A binder for this site has to cover exposed aromatic rings and small nonpolar side chains, spread over helices and loops, while accommodating the polar and charged groups among them. The target is a DUF3795 domain-containing protein from Candidatus Thorarchaeota, and the binder is a nanobody. Every structure and outcome here reflects a computational prediction, and none is a laboratory measurement.

Target sequence: MTESTIAYCGLDCATCPAHLAWKNDDDKLRKKQAAEWGSPDYPITAEEINCVGCKVDAEPKFKFCAACGVKSCASERGVETCAHCDDYGCDTLEGWLQQAGDELRQKLEKMRAAL

Starting nanobody: QVQLVESGGGLVQAGGSLRLSCAASGNIFHIAEMGWYRQTPGSQRELVATILVSNGKYAGNTNYVDSVKGRFTISGDNAKNTVYLQMSSLKPEDTAVYYCNLVQFDATRYKMYYYWGQGTQVTVSS

The two are predicted to dock like this:
């Protein structure tokens, strides 16, 4: 879907370095981002800086996004985003939003109100 | 700001068992990774085991370095906000300071945050 990069959780993959590196096949960005995110005690390789986006049922995905519980739940239910879910406001989404903050919460609220 | 406190280290004979605990205080992100690393003097820290945090809970995938597979098990207790390393069939080569680690990925700001405990000594005598 070229017109929507909005993830299940409301984040925009269009701004994610891992998605941009995959989309543009940008090895310079991969190397830069691997150095910024990793450390000698927790190495991240340039090859790990890849992600098709959470809403595409395919590889690659960045390892933390592959383990995301919001993605797992929303994809299993077949909803477009958590804003589209009948169980909106569930513990899984609330756990994410408490970390992500009010801006993302308000974005999802606006999306839901516009349905 | 997360603080990690390791415990459970000590002296044990080869073939013995120990359970290490890593108590976390503070907010654990929706997506994170906790792990155990070990270090001997003059060497870099070596990964031992990791467990992914999913939905703020220690129920994600685990990984182990080959030298401990089948002997060590990483697990978590969500109610106590604690990660464990159950060590069995201990060998003198397992002697090290064991460190608990938390890596948190802030997907809204695209930043990694790293937290380390102060370590707990494990000594395996022959």
């Amino acid at each position: 879907m070229t017109e929507s990069t909005i993830a299940y959780c409301g984040l925009d993959c269009a701004t994610c370095p891992a998605h941009l590196a995959w989309k543009n096949d940008d090895d310079k960005l991969r190397k830069k981002q691997a150095a910024e995110w990793g450390s000698p005690d927790y190495p991240i390789t340039a090859e790990e800086i890849n992600c098709v986006g959470c809403k595409v049922d395919a590889e690659p995905k960045f390892k933390f996004c592959a383990a995301c519980g919001v993605k797992s739940c929303a994809s299993e239910r077949g909803v477009e985003t958590c804003a589209h879910c009948d169980d909106y406001g569930c513990d899984t989404l609330e756990g994410w939003l408490q970390q992500a903050g009010d801006e993302l919460r308000q974005k999802l609220e606006k999306m839901r109100a516009a349905l | 700001q997360v603080q990690l406190v390791e415990s459970g280290g000590g002296l044990v004979q080869a073939g013995g068992s120990l359970r290490l605990s890593c108590a976390a205080s503070g907010n654990i992100f929706h997506i994170a990774e906790m792990g155990w690393y070990r270090q001997t003097p003059g060497s870099q820290r070596e990964l031992v085991a990791t467990i992914l945090v999913s939905n703020g809970k220690y129920a994600g995938n685990t990984n182990y370095v080959d030298s401990v597979k089948g002997r060590f098990t990483i697990s978590g207790d969500n109610a106590k906000n604690t990660v464990y390393l159950q060590m069995s069939s201990l060998k003198p080569e397992d002697t090290a300071v064991y460190y608990c680690n938390l890596v948190q990925f802030d997907a809204t700001r695209y930043k990694m945050y790293y937290y380390w405990g102060q370590g707990t000594q494990v000594t395996v005598s022959s």

Numbering runs sequentially along each chain, without an antibody scheme. Changes are always in the binder, and the residues they contact belong to the target. Each trial is compared with the working design, the best so far, which is initially the starting nanobody.

Trial 1 changes His30 to Phe and Ile31 to Thr in CDR1, and Val103 to Arg in CDR3. His30 touches the target's Trp96, Ile31 its Phe64 and Cys68, and Val103 its Tyr42 and Phe64. In summary, the prediction is neutral, so the changes are dropped. The old partners remain and Phe30 adds Val70 and Gly95, but Arg103 brings positive charge near the target's Lys63. Gains and penalties may cancel.

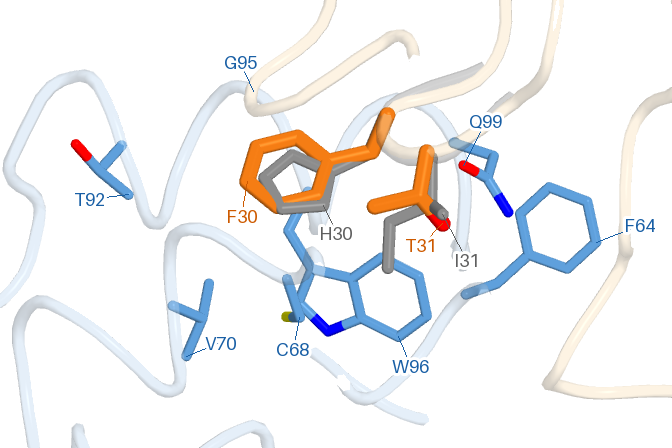
His30 to Phe and Ile31 to Thr near target Phe64, Cys68 and Trp96, with old side chains gray, new ones orange and target residues blue. Here and below, any dashes link polar atoms that lie close in one sampled model; some don't hold up in repeat predictions, and the text doesn't count them.

Trial 2 changes Ile31 to Val, along with Ala107 to Ile and Tyr110 to Phe in CDR3. Ile31 meets Phe64 and Cys68, Ala107 grazes Leu11, Trp96 and Gln99, and Tyr110 lies along Thr15, Cys16 and Pro17, hydrogen-bonding to Thr15 and the Cys16 backbone. Predicted binding holds steady, and the working design stays. Val31 adds Ala67 and Ile107 settles against Leu11 and Trp96, perhaps offsetting the hydrogen bonds lost with the tyrosine hydroxyl.

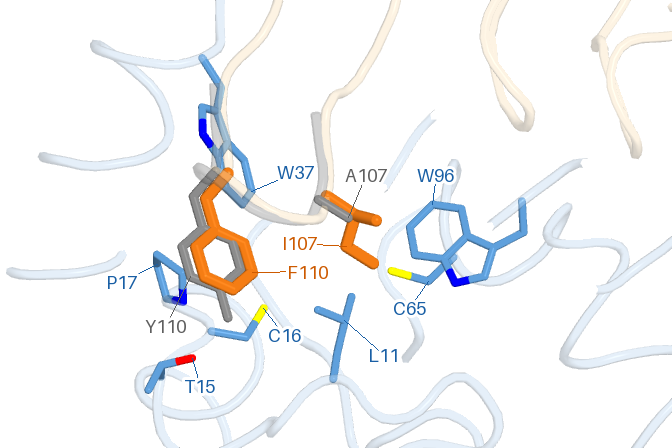
Tyr110 to Phe and Ala107 to Ile, with target Leu11, Thr15, Pro17 and Trp96.

Trial 3 changes Phe105 to Tyr, where CDR3 meets the target's aromatic cluster of Trp37, Phe62 and Phe64. The computed affinity roughly equals that of the working design, and Phe stays. Tyr touches the same rings, and its hydroxyl finds no hydrogen-bond partner on the target.

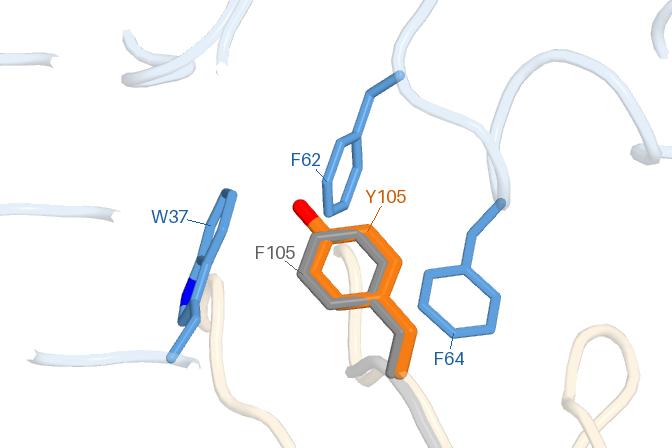
Phe105 to Tyr beside target Trp37, Phe62 and Phe64.

Trial 4 changes Glu33 to Gln in CDR1, where Glu hydrogen-bonds to Tyr42 and touches both its ring and Phe64. With Gln in the sequence, expected affinity is essentially unchanged, so Glu remains. The amide preserves the hydrogen bond, suggesting that the charge is dispensable at this stage.

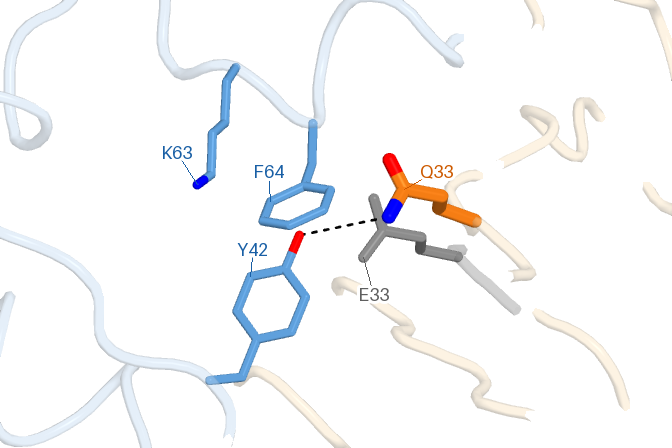
Glu33 to Gln beside target Tyr42, Lys63 and Phe64.

Trial 5 changes Ala107 to Asp, replacing a methyl group that only brushes Leu11, Trp96 and Gln99. The predicted outcome is a wash, and Ala stays. Asp contacts Leu11 and Trp96 much as Ile does in trial 2. Tolerance of such different side chains suggests a partly exposed position.

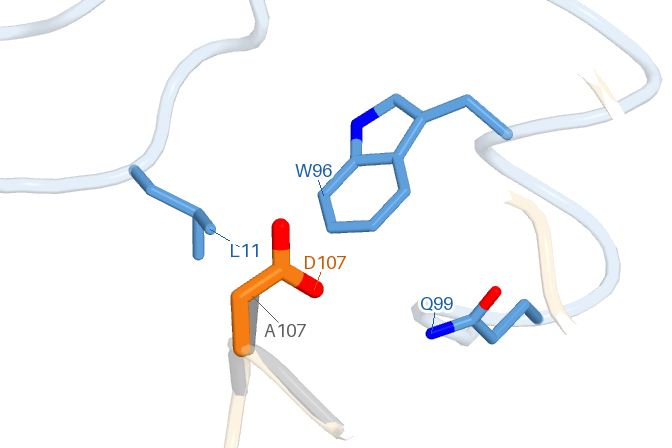
Ala107 to Asp near target Leu11, Trp96 and Gln99.

Trial 6 changes Phe29 to Leu and His30 to Phe in CDR1, and Leu52 to Asn in CDR2. Phe29 rests on Gln99, His30 touches Trp96 and bonds to Gln99 through its backbone, and Leu52 skims Ala67. The prediction is an improvement, and all three changes enter the working design. Leu29 keeps Gln99, Asn52 meets Ala67, and Phe30 spreads across Cys68, Val70, Thr92, Gly95 and Trp96. A nonpolar ring plausibly suits this patch better than imidazole, but Phe30 also appears in the neutral trial 1, so it cannot take sole credit.

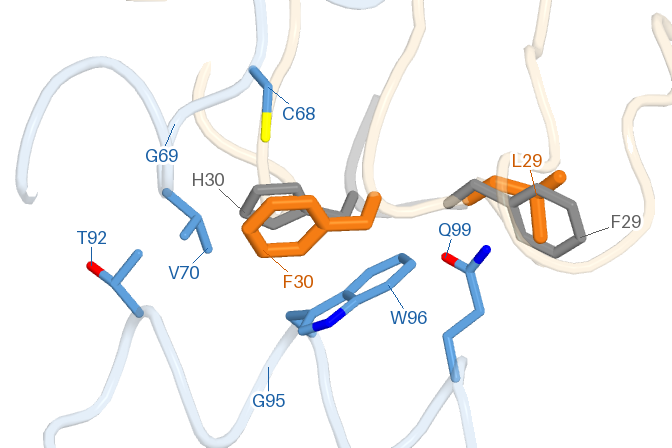
His30 to Phe and Phe29 to Leu, with target Cys68, Val70, Trp96 and Gln99.

Trial 7 changes Phe105 to Met, removing the ring that faces Trp37, Phe62 and Phe64. Modelled binding holds level with the working design, which keeps Phe. Met retains only Trp37, while the binder's Met112 reaches Ile44 and its Ser54 bonds to the Ala67 backbone. These additions may compensate, and a ring appears optional here.

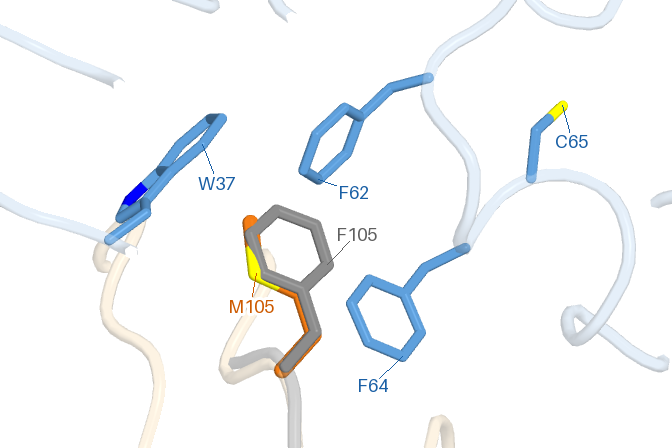
Phe105 to Met beside target Trp37, Phe62 and Phe64.

Trial 8 changes Asn52 to Gly, deleting a side chain that leans on Ala67. Predicted affinity about matches that of the working design, so Asn stays. Gly scarcely reaches Ala67, while the binder's Ser54 picks up Cys68. The Asn side chain probably contributes little.

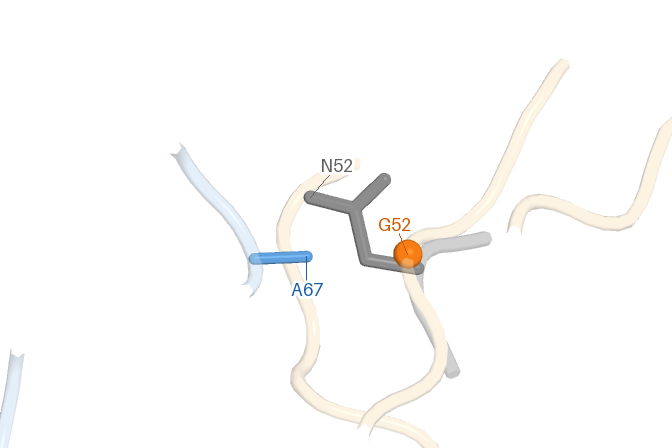
Asn52 to Gly near target Ala67.

Trial 9 changes Leu29 to Tyr, Phe30 to Arg and Tyr110 to Phe. Leu29 touches Gln99, Phe30 covers the patch around Val70 and Trp96, and Tyr110 bonds to Thr15 and Cys16. With these in place, expected affinity is much lower, and they are discarded. Tyr29 keeps Gln99, but Phe110 loses the hydroxyl's bonds and Arg30 retains only the backbone bond to Gln99. Since trial 2 tolerates Phe110, the likeliest cause is a charged Arg abandoning the nonpolar patch, though no change is isolated.

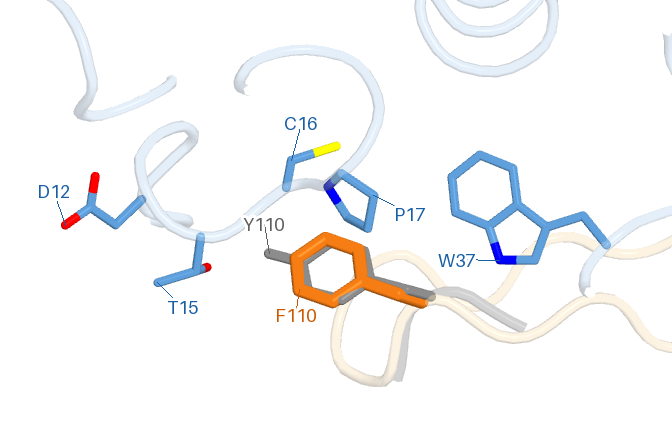
Tyr110 to Phe beside target Thr15, Cys16, Pro17 and Trp37.

Trial 10 changes Phe30 to Tyr, adding a hydroxyl to the ring that touches Cys68, Val70, Thr92, Gly95 and Trp96. Against the working design, the computed result is a draw, and Phe stays. Tyr keeps Val70, Gly95 and Trp96, loses Cys68 and hydrogen-bonds to the Thr92 backbone. The patch seems to accept a polar tip when that tip has a partner.

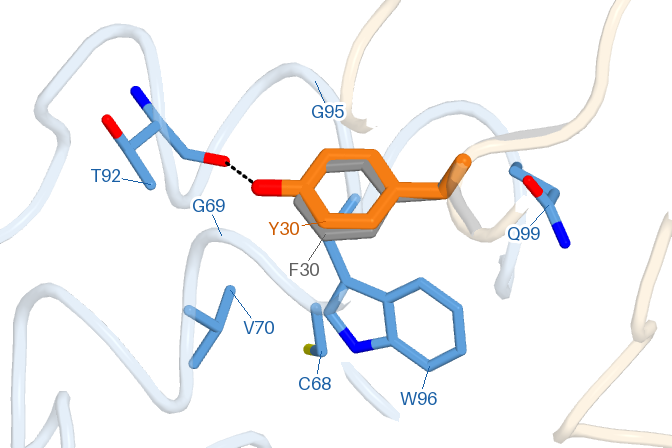
Phe30 to Tyr among target Val70, Thr92, Gly95 and Trp96.

Trial 11 changes Ala32 to Lys at a CDR1 position with no consistent target contact. The prediction amounts to a large setback, so Ala remains. Lys reaches Phe64, while the binder's Ile31 loses that ring and its Phe30 slips from Val70 and Gly95 toward Ala100. A long, charged side chain probably crowds the loop and suits the aromatic surface poorly.

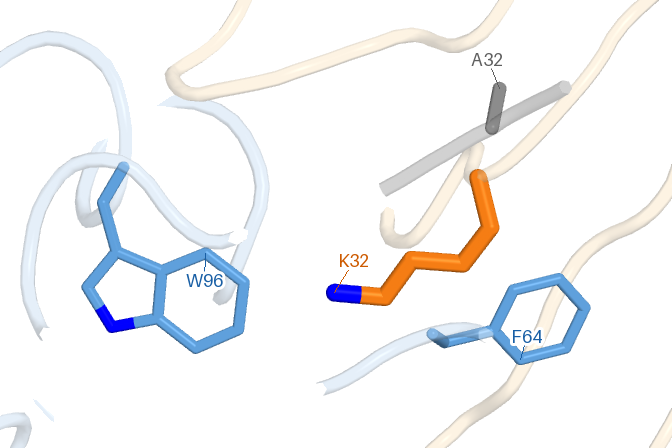
Ala32 to Lys near target Phe64 and Trp96.

Trial 12 changes Met112 to Leu, where CDR3 rests against Trp37 and Phe64. Predicted binding stays level, and Met is retained. Leu touches the same rings, suggesting that either medium-sized nonpolar side chain can fill this space.

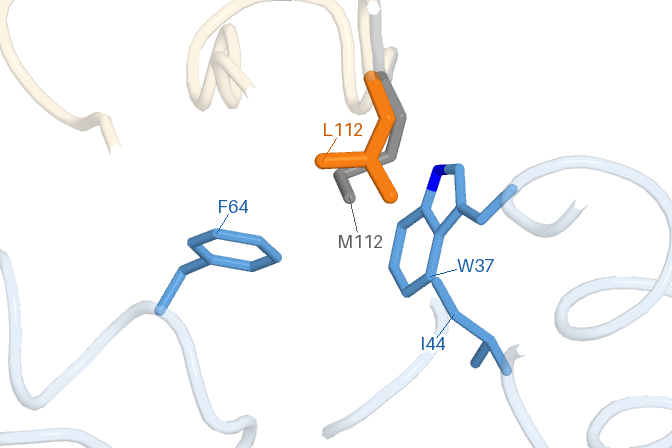
Met112 to Leu beside target Trp37, Ile44 and Phe64.

Trial 13 changes Val53 to Ile at a CDR2 position that makes no lasting contact. The modelled affinity is on a par with the working design's, and Val stays. Ile does not engage the target either, so its extra carbon presumably goes unused.

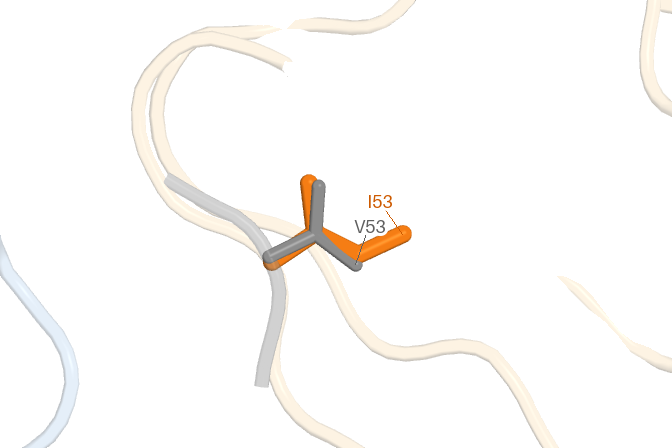
Val53 to Ile, with no target residue close enough to draw.

Trial 14 changes Val103 to Pro, where CDR3 touches Tyr42 and Phe64. Once Pro is in the sequence, predicted affinity is higher, and it joins the working design. Pro keeps the same partners, but CDR1 rearranges. The binder's Asn27 meets Gln99, its Leu29 moves onto Val70 and Trp96, and its Phe30 now lies against Cys65, Cys68 and Trp96. Proline restricts the backbone and may favor this seating, although its own contacts do not explain the gain.

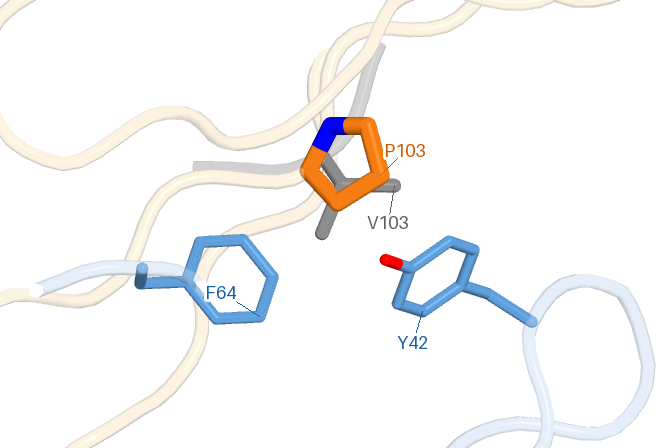
Val103 to Pro beside target Tyr42 and Phe64.

Trial 15 changes Phe30 to Leu, Pro103 to Phe and Ala107 to Leu. Phe30 touches Cys65, Cys68 and Trp96, Pro103 meets Tyr42 and Phe64, and Ala107 grazes Leu11 and Trp96. The predicted outcome is a heavy loss, and the changes are dropped. Leu30 touches Cys68, Val70 and Trp96, Phe103 keeps proline's partners, and Leu107 contacts Leu11 and Trp96. However, the binder shifts, and its Asn27 and Leu29 lose their recent contacts. Removing the aromatic ring, the proline or both may be responsible.

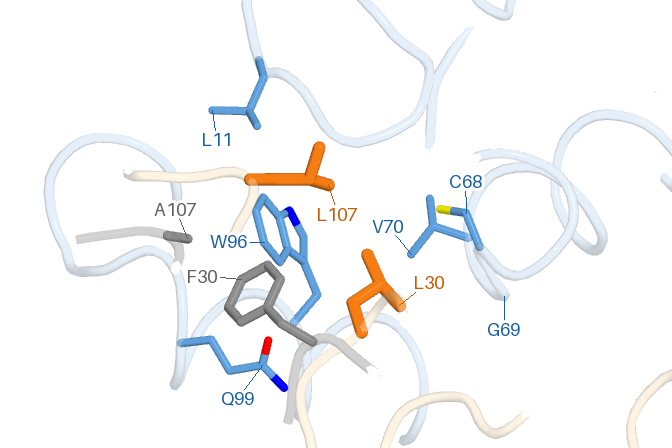
Phe30 to Leu and Ala107 to Leu near target Leu11, Cys68 and Trp96, with the old binder overlaid on the new pose.

Trial 16 changes only Phe30 to Val, shrinking the side chain that reaches Cys65, Cys68 and Trp96. In sum, the prediction is a severe setback, and Phe stays. Val touches Trp96 and Gln99 but neither cysteine, and the binder's Leu29 retreats from Val70 and Trp96 to Gln99. Being nonpolar is apparently insufficient here, and the reach and flat face of a ring probably matter.

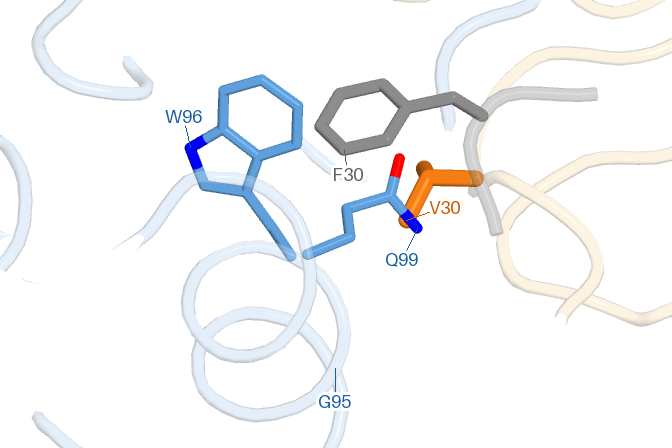
Phe30 to Val near target Gly95, Trp96 and Gln99, with the old binder overlaid on the new pose.

Trial 17 changes Asn55 to Asp in CDR2, Pro103 to Gln and Tyr110 to Trp. Asn55 touches Ser72, Pro103 meets Tyr42 and Phe64, and Tyr110 bonds to Thr15 and Cys16. Predicted binding deteriorates sharply, and the working design stands. Asp55 hovers near Asp91, Thr92 and Gly95, Gln103 keeps proline's partners, and Trp110 bonds to Thr15 but no longer to Cys16. The binder shifts, again dislodging its Asn27 and Leu29. Losing proline, adding bulk and bringing acids together are all possible causes.

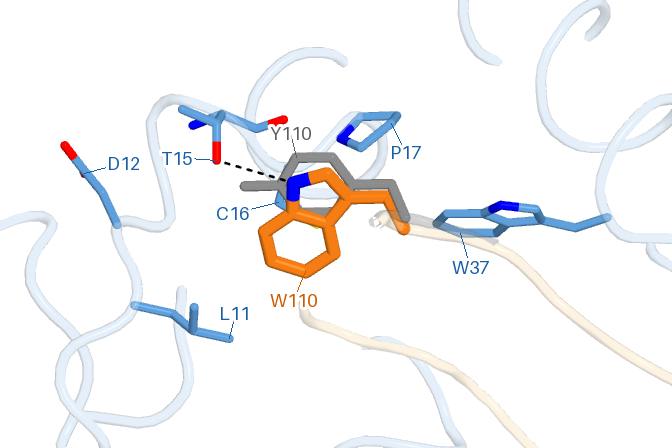
Tyr110 to Trp beside target Thr15, Cys16, Pro17 and Trp37.

The best design overall comes from trial 14 and carries Phe29 to Leu, His30 to Phe, Leu52 to Asn and Val103 to Pro. Its interface is modelled with confidence, and its predicted binding is far better than the starting nanobody's.

Final sequence: QVQLVESGGGLVQAGGSLRLSCAASGNILFIAEMGWYRQTPGSQRELVATINVSNGKYAGNTNYVDSVKGRFTISGDNAKNTVYLQMSSLKPEDTAVYYCNLPQFDATRYKMYYYWGQGTQVTVSS

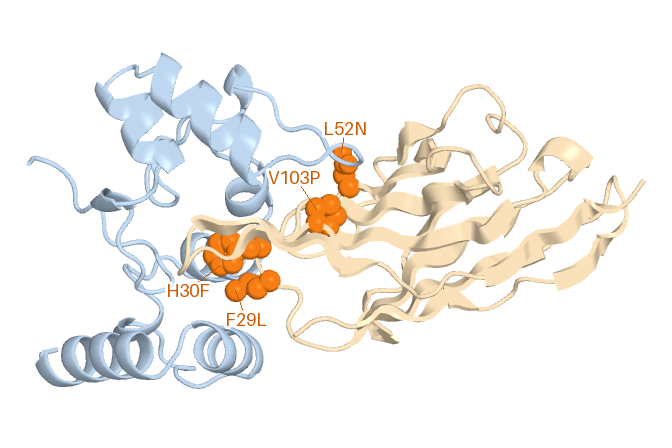
The final complex, with the target pale blue, the binder pale orange and side chains that differ from the start as orange spheres.

The predictions favor a binder that covers both of this target's aromatic regions. Around the target's Trp96, Cys68 and Val70, they favor an aromatic ring at binder position 30, Phe or in one setting Tyr, with Leu29 alongside. Against the target's Trp37, Tyr42 and Phe64, they favor Pro103, supported by Phe, Tyr or Met at 105 and Met or Leu at 112.

Polar contacts border this core in the final model. The binder's Tyr110 bonds to Thr15 and Cys16, its Glu33 to Tyr42 and Lys63, and its Asn27 to Gly95 and Gln99, while its framework Arg45 pairs with Asp41. None is individually shown to be essential. Binder positions 52, 53 and 107 look permissive in the settings tried. The predictions argue against a small side chain at 30 or Lys at 32 and, less directly, against Arg at 30 or replacing Pro103.